Engineer: The target is a YgjP-like metallopeptidase domain-containing protein, and the binder is a 64-residue minibinder.

Target sequence: MISPESFKQLVGEWAKICNVEIKEIHLRKMKNKWASCSSRGRLTFDPAILQQSKDERKKIIVHELLHLKYPNHGKMFRALLNAYTADKEID

Starting binder: SPEMSDAELEEEYDAAADRLERVQARPASGMSPEARERLIRRLQTRMAILLDLALRKLDEEPNQ

Here is the predicted structure of the unmutated complex.
């Protein structure tokens, strides 16, 4: 479990690794999903993410960051997500 | 590259992937086994090139 402040720092670090620009990070209870993003770079995450494992948080964060470049859940999006998360780590 | 946007890369990759899936799912009527194999290799190569371009853009360019 990590603090909201540490989580927001983690999202910022992944944004630098993914080479994407973000504007805002919010924690709000969500229905039927972990996260959302707007085209303006606002990311919203369900607060339950703070209790997820390190690996699950990474997958959710990178998934939303890549949507800033690839809004569809197509085959390339999935290939990119798998390749990027397999080769990248943050302590 | 400036020649292909992120949306174009995704569209081209997914189109090639969809065609590859169709070719692999059934024997192609009127196509020799050798021609079918060449098509499969061409599609796989295209997909690998497009994925590599997308990965390079992620490492080198900010979000556009």
């Amino acid at each position: 479990m990590i603090s909201p402040e540490s989580f927001k720092q983690l999202v910022g670090e992944w944004a630098k690794i993914c080479n994407v620009e973000i504007k805002e990070i919010h924690l709000r209870k969500m229905k039927n999903k972990w996260a959302s993003c707007s085209s303006r770079g606002r990311l919203t995450f369900d607060p339950a993410i703070l209790q997820q494992s390190k690996d699950e948080r990474k997958k959710i964060i990178v998934h939303e960051l890549l949507h800033l470049k690839y809004p569809n859940h197509g085959k390339m999006f999935r290939a990119l997500l798998n390749a990027y998360t397999a080769d990248k780590e943050i302590d | 590259s400036p020649e292909m946007s992120d949306a174009e890369l995704e569209e081209e990759y997914d189109a090639a992937a969809d065609r590859l899936e169709r070719v692999q799912a059934r024997p192609a009527s009127g196509m020799s086994p050798e021609a079918r194999e060449r098509l499969i290799r061409r599609l796989q190569t295209r997909m690998a090139i497009l994925l590599d371009l997308a990965l390079r853009k992620l490492d080198e360019e900010p979000n556009q």

Where do they meet?

Analyst: The site centers on the target's helical K75, M76, A79, L80 and Y84, together with K69, Y70 and the loop around N19. The binder presents two helices and its terminal loops. All structures and effects on binding are computed, not measured.

Engineer: Each step mutates the best design so far, the parent. What does D6S+E10A do?

Analyst: Computed binding goes up, making this the parent. S6 still touches target Y70 but loses the hydrogen bond, while A10 keeps only target M76. Binder L55 and N63 gain contacts elsewhere. Removing two acidic side chains may help, but their effects can't be separated.

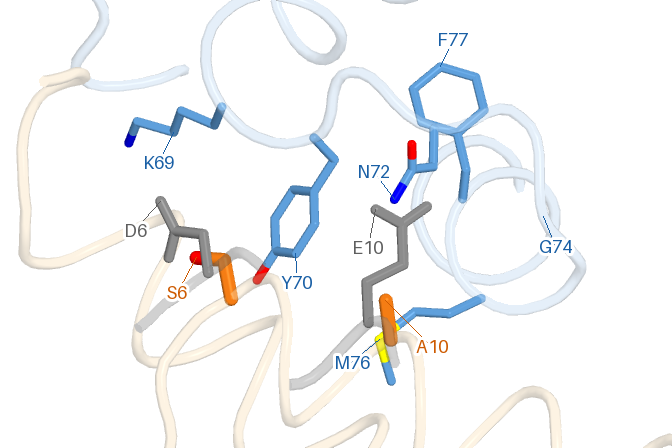
E10A and D6S near target Y70 and M76, with old side chains gray, new ones orange and target residues blue. Dashes in these pictures mark polar contacts in a single prediction; the text goes by what most predictions agree on, which may be fewer bonds.

Engineer: What about S6D+E60T+E61W?

Analyst: It is a poorer predicted binder. D6 forms a salt bridge with target K69, and W61 lies against target I17, N19 and K69. However, the binder's C-terminal tail loses hydrogen bonds to target K69 and Y84, which may outweigh those gains.

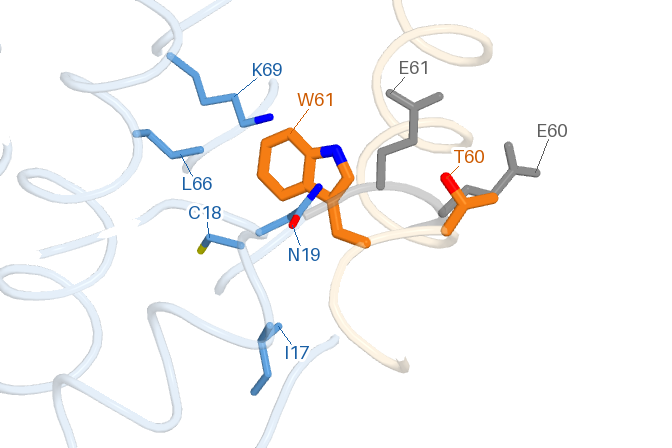
E61W and E60T near target I17, N19 and K69, with the old binder overlaid on the new pose.

Engineer: And K57I+D59I+E60T?

Analyst: That is expected to reduce affinity. Binder residues 59 and 60 gain backbone hydrogen bonds to target N19, but isoleucine cannot replace the aspartate's bond to target Y84, a possible cost.

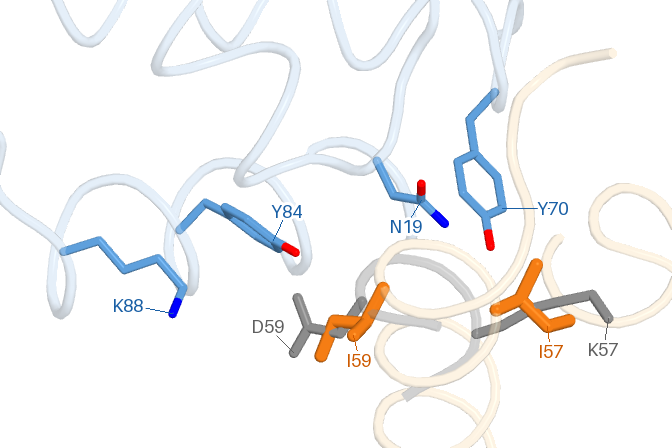
D59I and K57I with target N19, Y70 and Y84.

Engineer: How does A17L fare, in the first helix?

Analyst: Computed binding goes down. Leucine meets target K75 just as alanine does, while binder D14 loses contact with target G74, and binder N63 with target K69. The added bulk may disturb the fit.

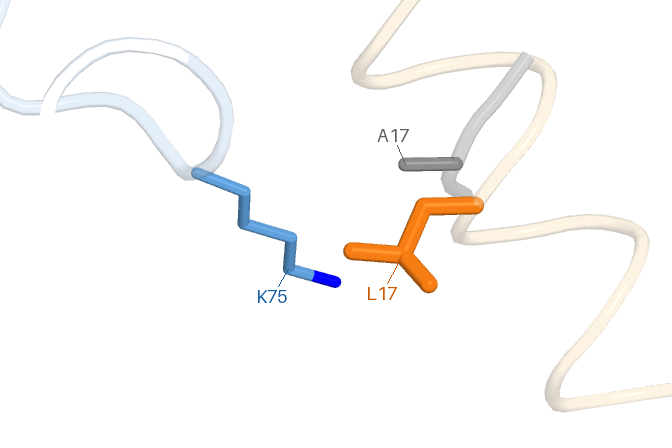
A17L beside target K75.

Engineer: What happens with D14Q+E61H?

Analyst: It is predicted to be severely damaging, and no reliable pose emerges. In the parent, D14 hydrogen-bonds to the backbone of target K75 and M76. Aspartate suits the exposed amides at a helix's start, so longer, neutral glutamine may fit badly, though E61H could contribute.

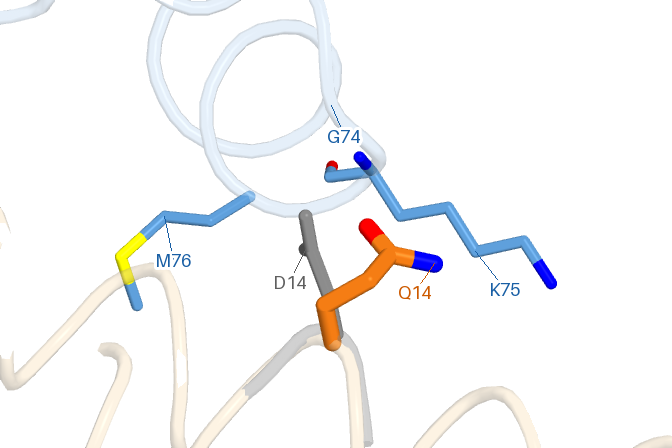
D14Q by target G74, K75 and M76, with the variant overlaid on the parent's pose.

Engineer: And D59T+E60S in the tail?

Analyst: The pair is computed to be unfavorable. S60 stays marginal, like the glutamate, and T59 loses the hydrogen bond to target Y84, a plausible cause.

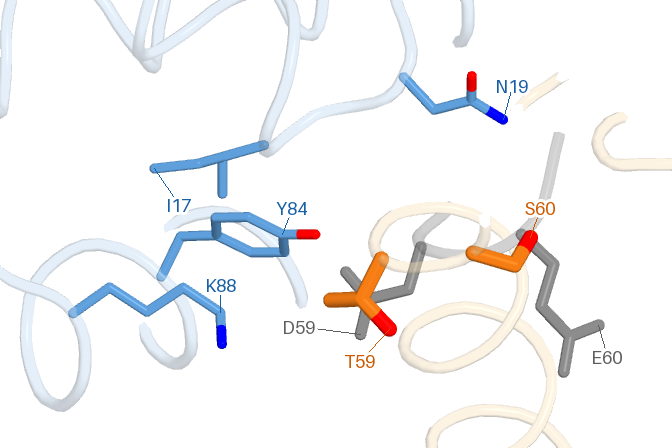
D59T and E60S near target I17, N19 and Y84.

Engineer: What does D14S+L51V give?

Analyst: A poorer predicted binder. S14 gives up the hydrogen bonds to the target backbone, and V51, in the second helix, reaches target L80 but no longer A79. Either shortened side chain could be responsible.

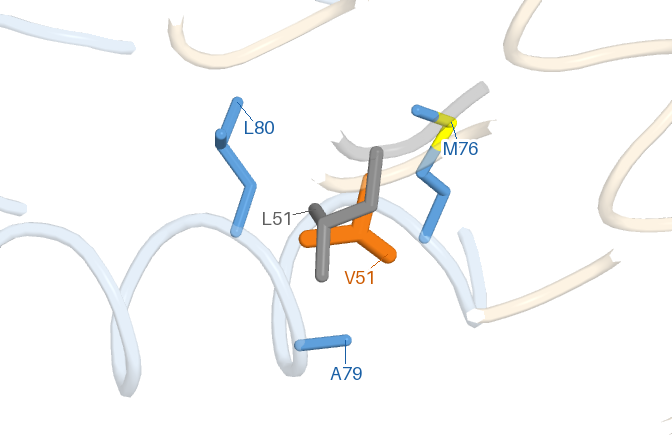
L51V with target M76, A79 and L80.

Engineer: How about L58M+P62H?

Analyst: Computed binding drops. M58 keeps target L66 and Y84 and adds C18, but its backbone bond moves from target K69 to N19, where H62 also rests. Binder E61 and N63 lose hydrogen bonds, suggesting a less secure tail.

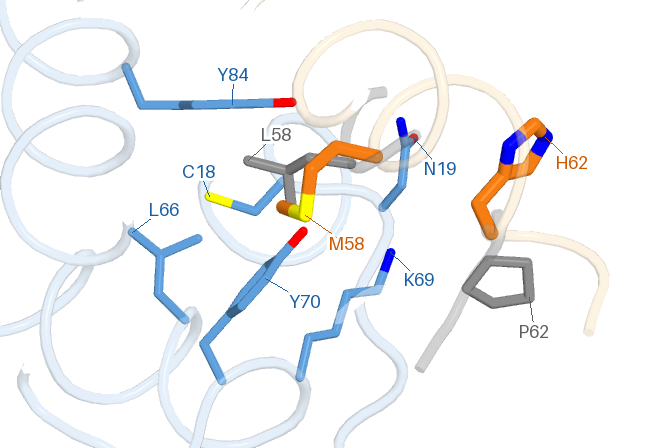
L58M and P62H among target C18, N19, L66 and Y84.

Engineer: And A10W+N63F?

Analyst: This is predicted to be damaging. W10 spreads across target Y70, N72, M76, F77 and L80, yet binder L9 loses target M76. F63 keeps only target V20, giving up asparagine's bond to the backbone of target E21. Those losses may outweigh the extra packing.

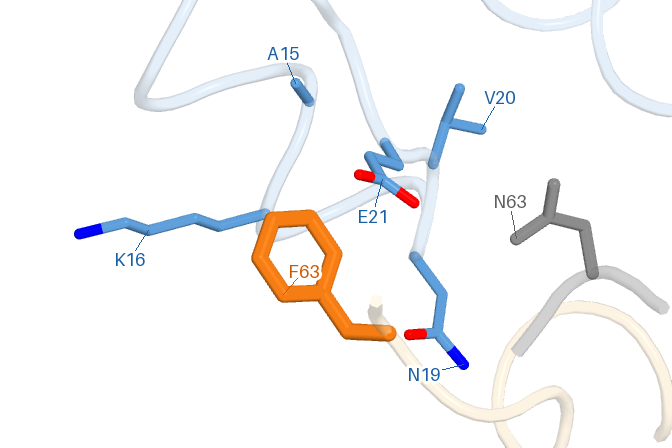
N63F near target V20 and E21, with the old binder overlaid on the new pose.

Engineer: What about L9V alone?

Analyst: It is predicted to be tolerated, with essentially no change, and the parent stays. Valine only grazes target M76, so leucine's fuller contact there seems dispensable.

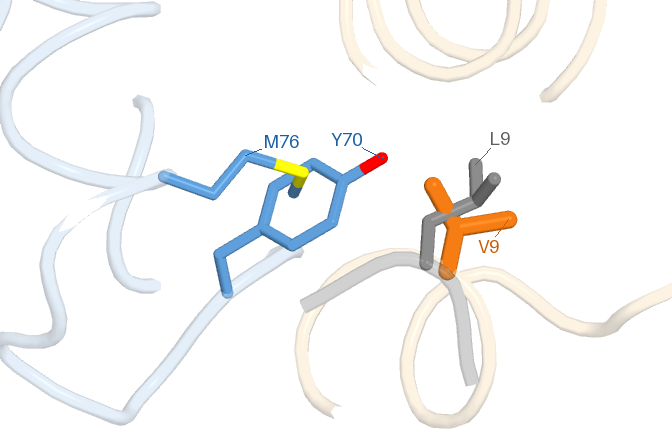
L9V near target Y70 and M76.

Engineer: And L9F+Y13F?

Analyst: They are expected to reduce affinity. F9 hardly reaches target Y70 and M76, while F13 retains tyrosine's contacts with target K75, M76 and A79. Since valine also loosens position 9 without penalty, the contacts don't explain this.

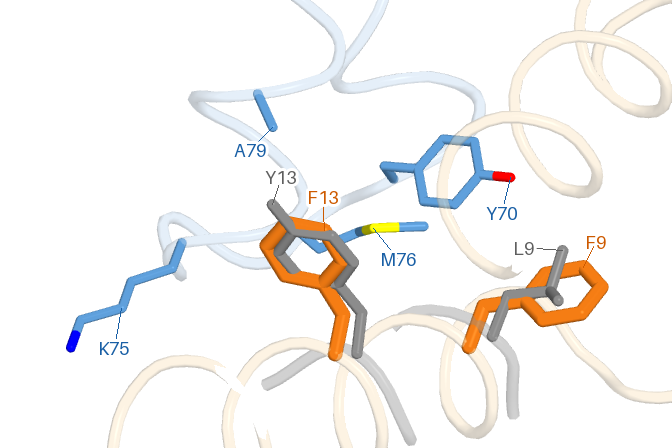
Y13F and L9F with target Y70, K75, M76 and A79.

Engineer: What comes of Y13I+D59Y+N63Q?

Analyst: Computed binding goes down sharply, leaving no dependable pose. The mutations replace an aromatic ring lying on the target helix and two hydrogen-bonding tail residues, and any of them might matter.

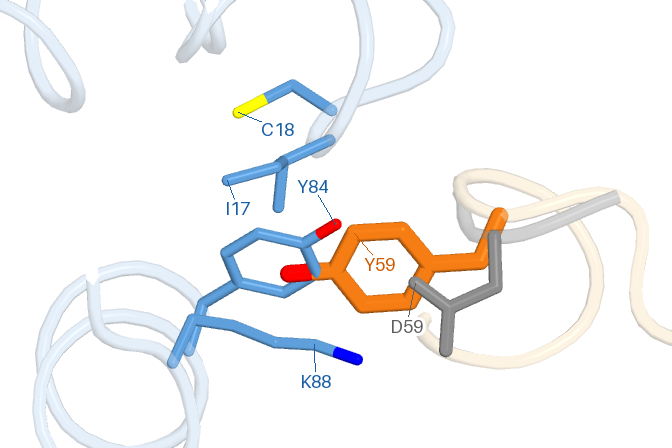
D59Y near target I17 and Y84, with the variant overlaid on the parent's pose.

Engineer: And L9W+P62H?

Analyst: It is a far poorer predicted binder, and its placement is uncertain. Tryptophan may be too large beside target M76, or losing proline may loosen the tail.

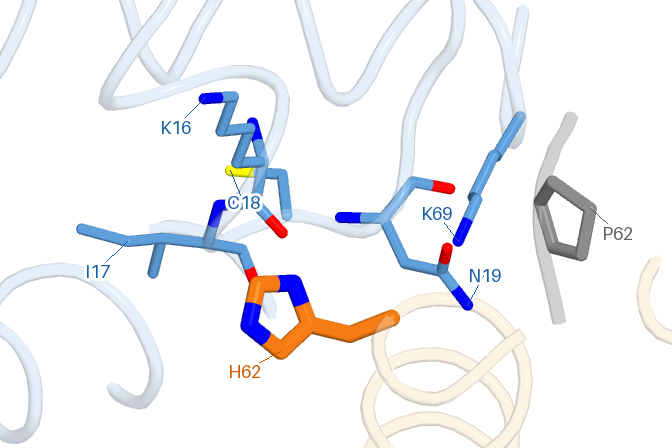
P62H near target N19 and K69, with the variant overlaid on the parent's pose.

Engineer: What does L58K do?

Analyst: It is predicted to be highly advantageous and becomes the parent. Leucine sits against target L66, K69 and Y84, whereas lysine leaves that patch and only brushes target N19. The pose shifts: binder L55 and K57 gain backbone hydrogen bonds to target Y84 and K69, respectively, while D59 and E61 lose their bonds. Lysine's preference for solvent may let the end of the second helix settle closer.

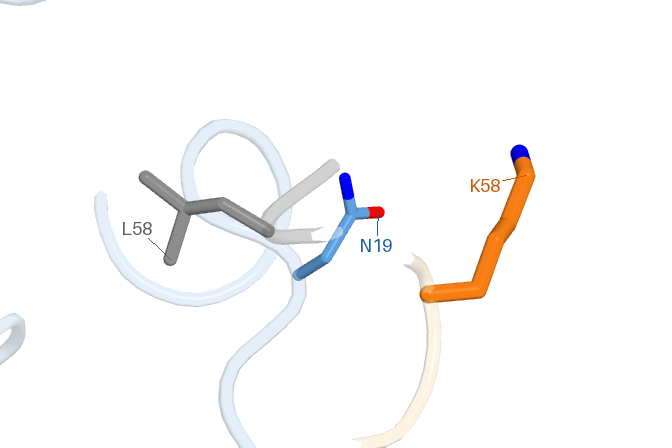
L58K by target N19, with the old binder overlaid on the new pose.

Engineer: How does A10P fare on that parent?

Analyst: It is computed to be unfavorable. Proline touches target Y70 and M76 just as alanine does, so the contacts offer no explanation.

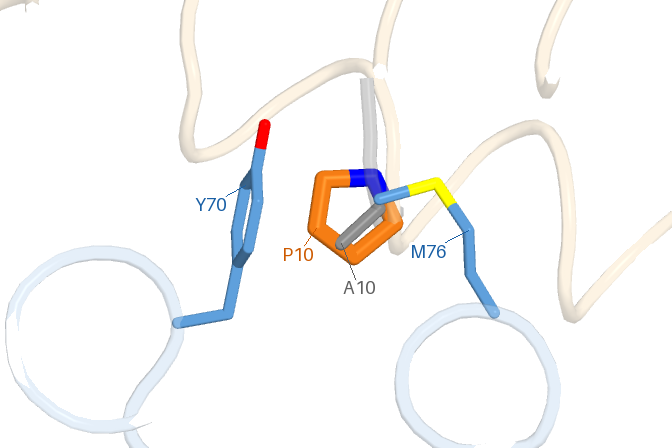
A10P against target Y70 and M76.

Engineer: And A10P+L55M+D59N?

Analyst: Together they are expected to enhance affinity, and all three carry forward. P10 keeps the same partners. M55 lies on target L80 and Y84, its backbone bond moving to target K69. Where D59 has no stable contact, N59 nestles among target V20, E21, L68 and K69 and bonds to that glutamate's backbone. Binder A54 adds backbone bonds to target K69 and Y70. Given the previous step, the gain probably depends on L55M, D59N or both.

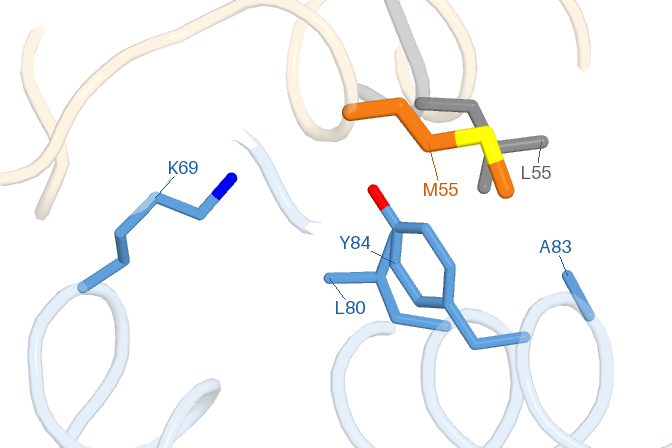
L55M among target K69, L80, A83 and Y84.

Engineer: What about M55L+K58L+N59D?

Analyst: Computed binding falls steeply. L55 still meets target L80 and Y84, but L58 returns to the patch around target L66, and D59 trades the asparagine's contacts for a bond to target Y84. The pose shifts and binder A54 loses several contacts, suggesting that the helix end is displaced.

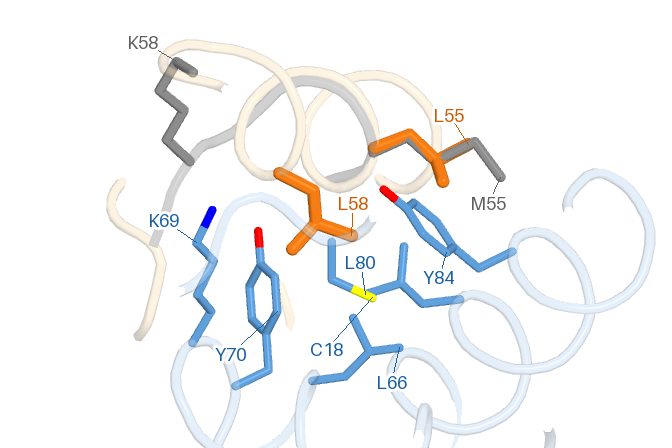
K58L and M55L near target L66, L80 and Y84, with the old binder overlaid on the new pose.

Engineer: And P10A+A54D+M55W?

Analyst: That is computed to be strongly unfavorable, with no trustworthy pose. The parent's A54 fits against target Y70, M76 and L80, where burying a charge would probably be costly. Tryptophan next door could also crowd the interface.

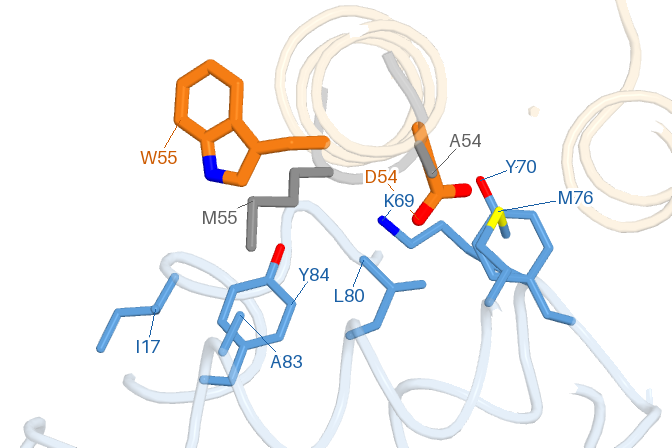
M55W and A54D near target Y70, M76, L80 and Y84, with the variant overlaid on the parent's pose.

Engineer: What does K58L do alone?

Analyst: It is expected to reduce affinity greatly. The parent's lysine hydrogen-bonds to target N19, while leucine lodges against target L66, K69, Y70, L80 and Y84. The pose shifts, binder A54 and R56 each lose a backbone bond, and N59 leaves target V20. Despite new tail contacts, leucine appears to impose a poorer overall arrangement.

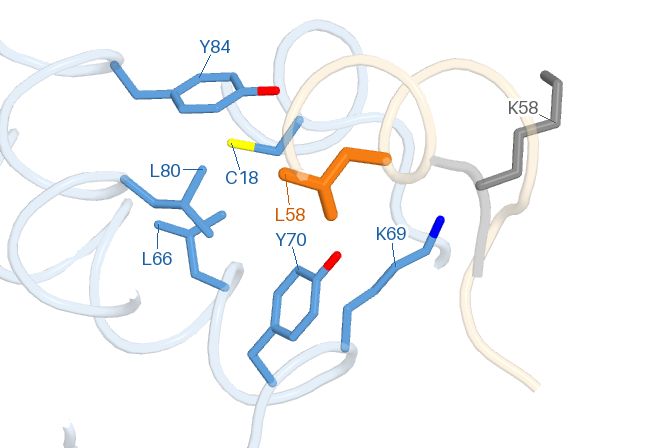
K58L among target L66, Y70, L80 and Y84, with the old binder overlaid on the new pose.

Engineer: Which design is best overall?

Analyst: The one carrying D6S+E10P+L55M+L58K+D59N, a far better predicted binder than the start, with a confidently modelled interface.

Final binder: SPEMSSAELPEEYDAAADRLERVQARPASGMSPEARERLIRRLQTRMAILLDLAMRKKNEEPNQ

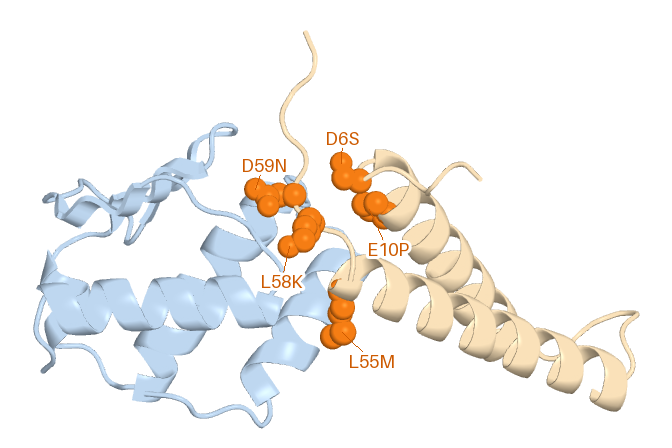
The final complex, with the target pale blue, the binder pale orange and side chains that differ from the start as orange spheres.

Engineer: So what does this target want from a binder?

Analyst: On the binder's first helix, the predictions favor keeping aspartate at 14 for the backbone of target K75 and M76, tyrosine at 13 and a small alanine at 17. Binder D18 and E21 form salt bridges with target K75, though no step tests them. Position 9 accepts leucine or valine.

On the second helix, they favor nonpolar L51, small A54 and flexible M55 around target L80, with the binder's backbone bonding to target K69 and Y70. Just beyond, the clearest preference is lysine over leucine at 58, accompanied by asparagine at 59 for the backbone of target E21.

They argue against leucine at 58, however well it seems to pack, and against leucine at 17. Aromatics at 9, replacements for D14, and charge at 54 with bulk at 55 also look risky, although that evidence comes only from combined mutations.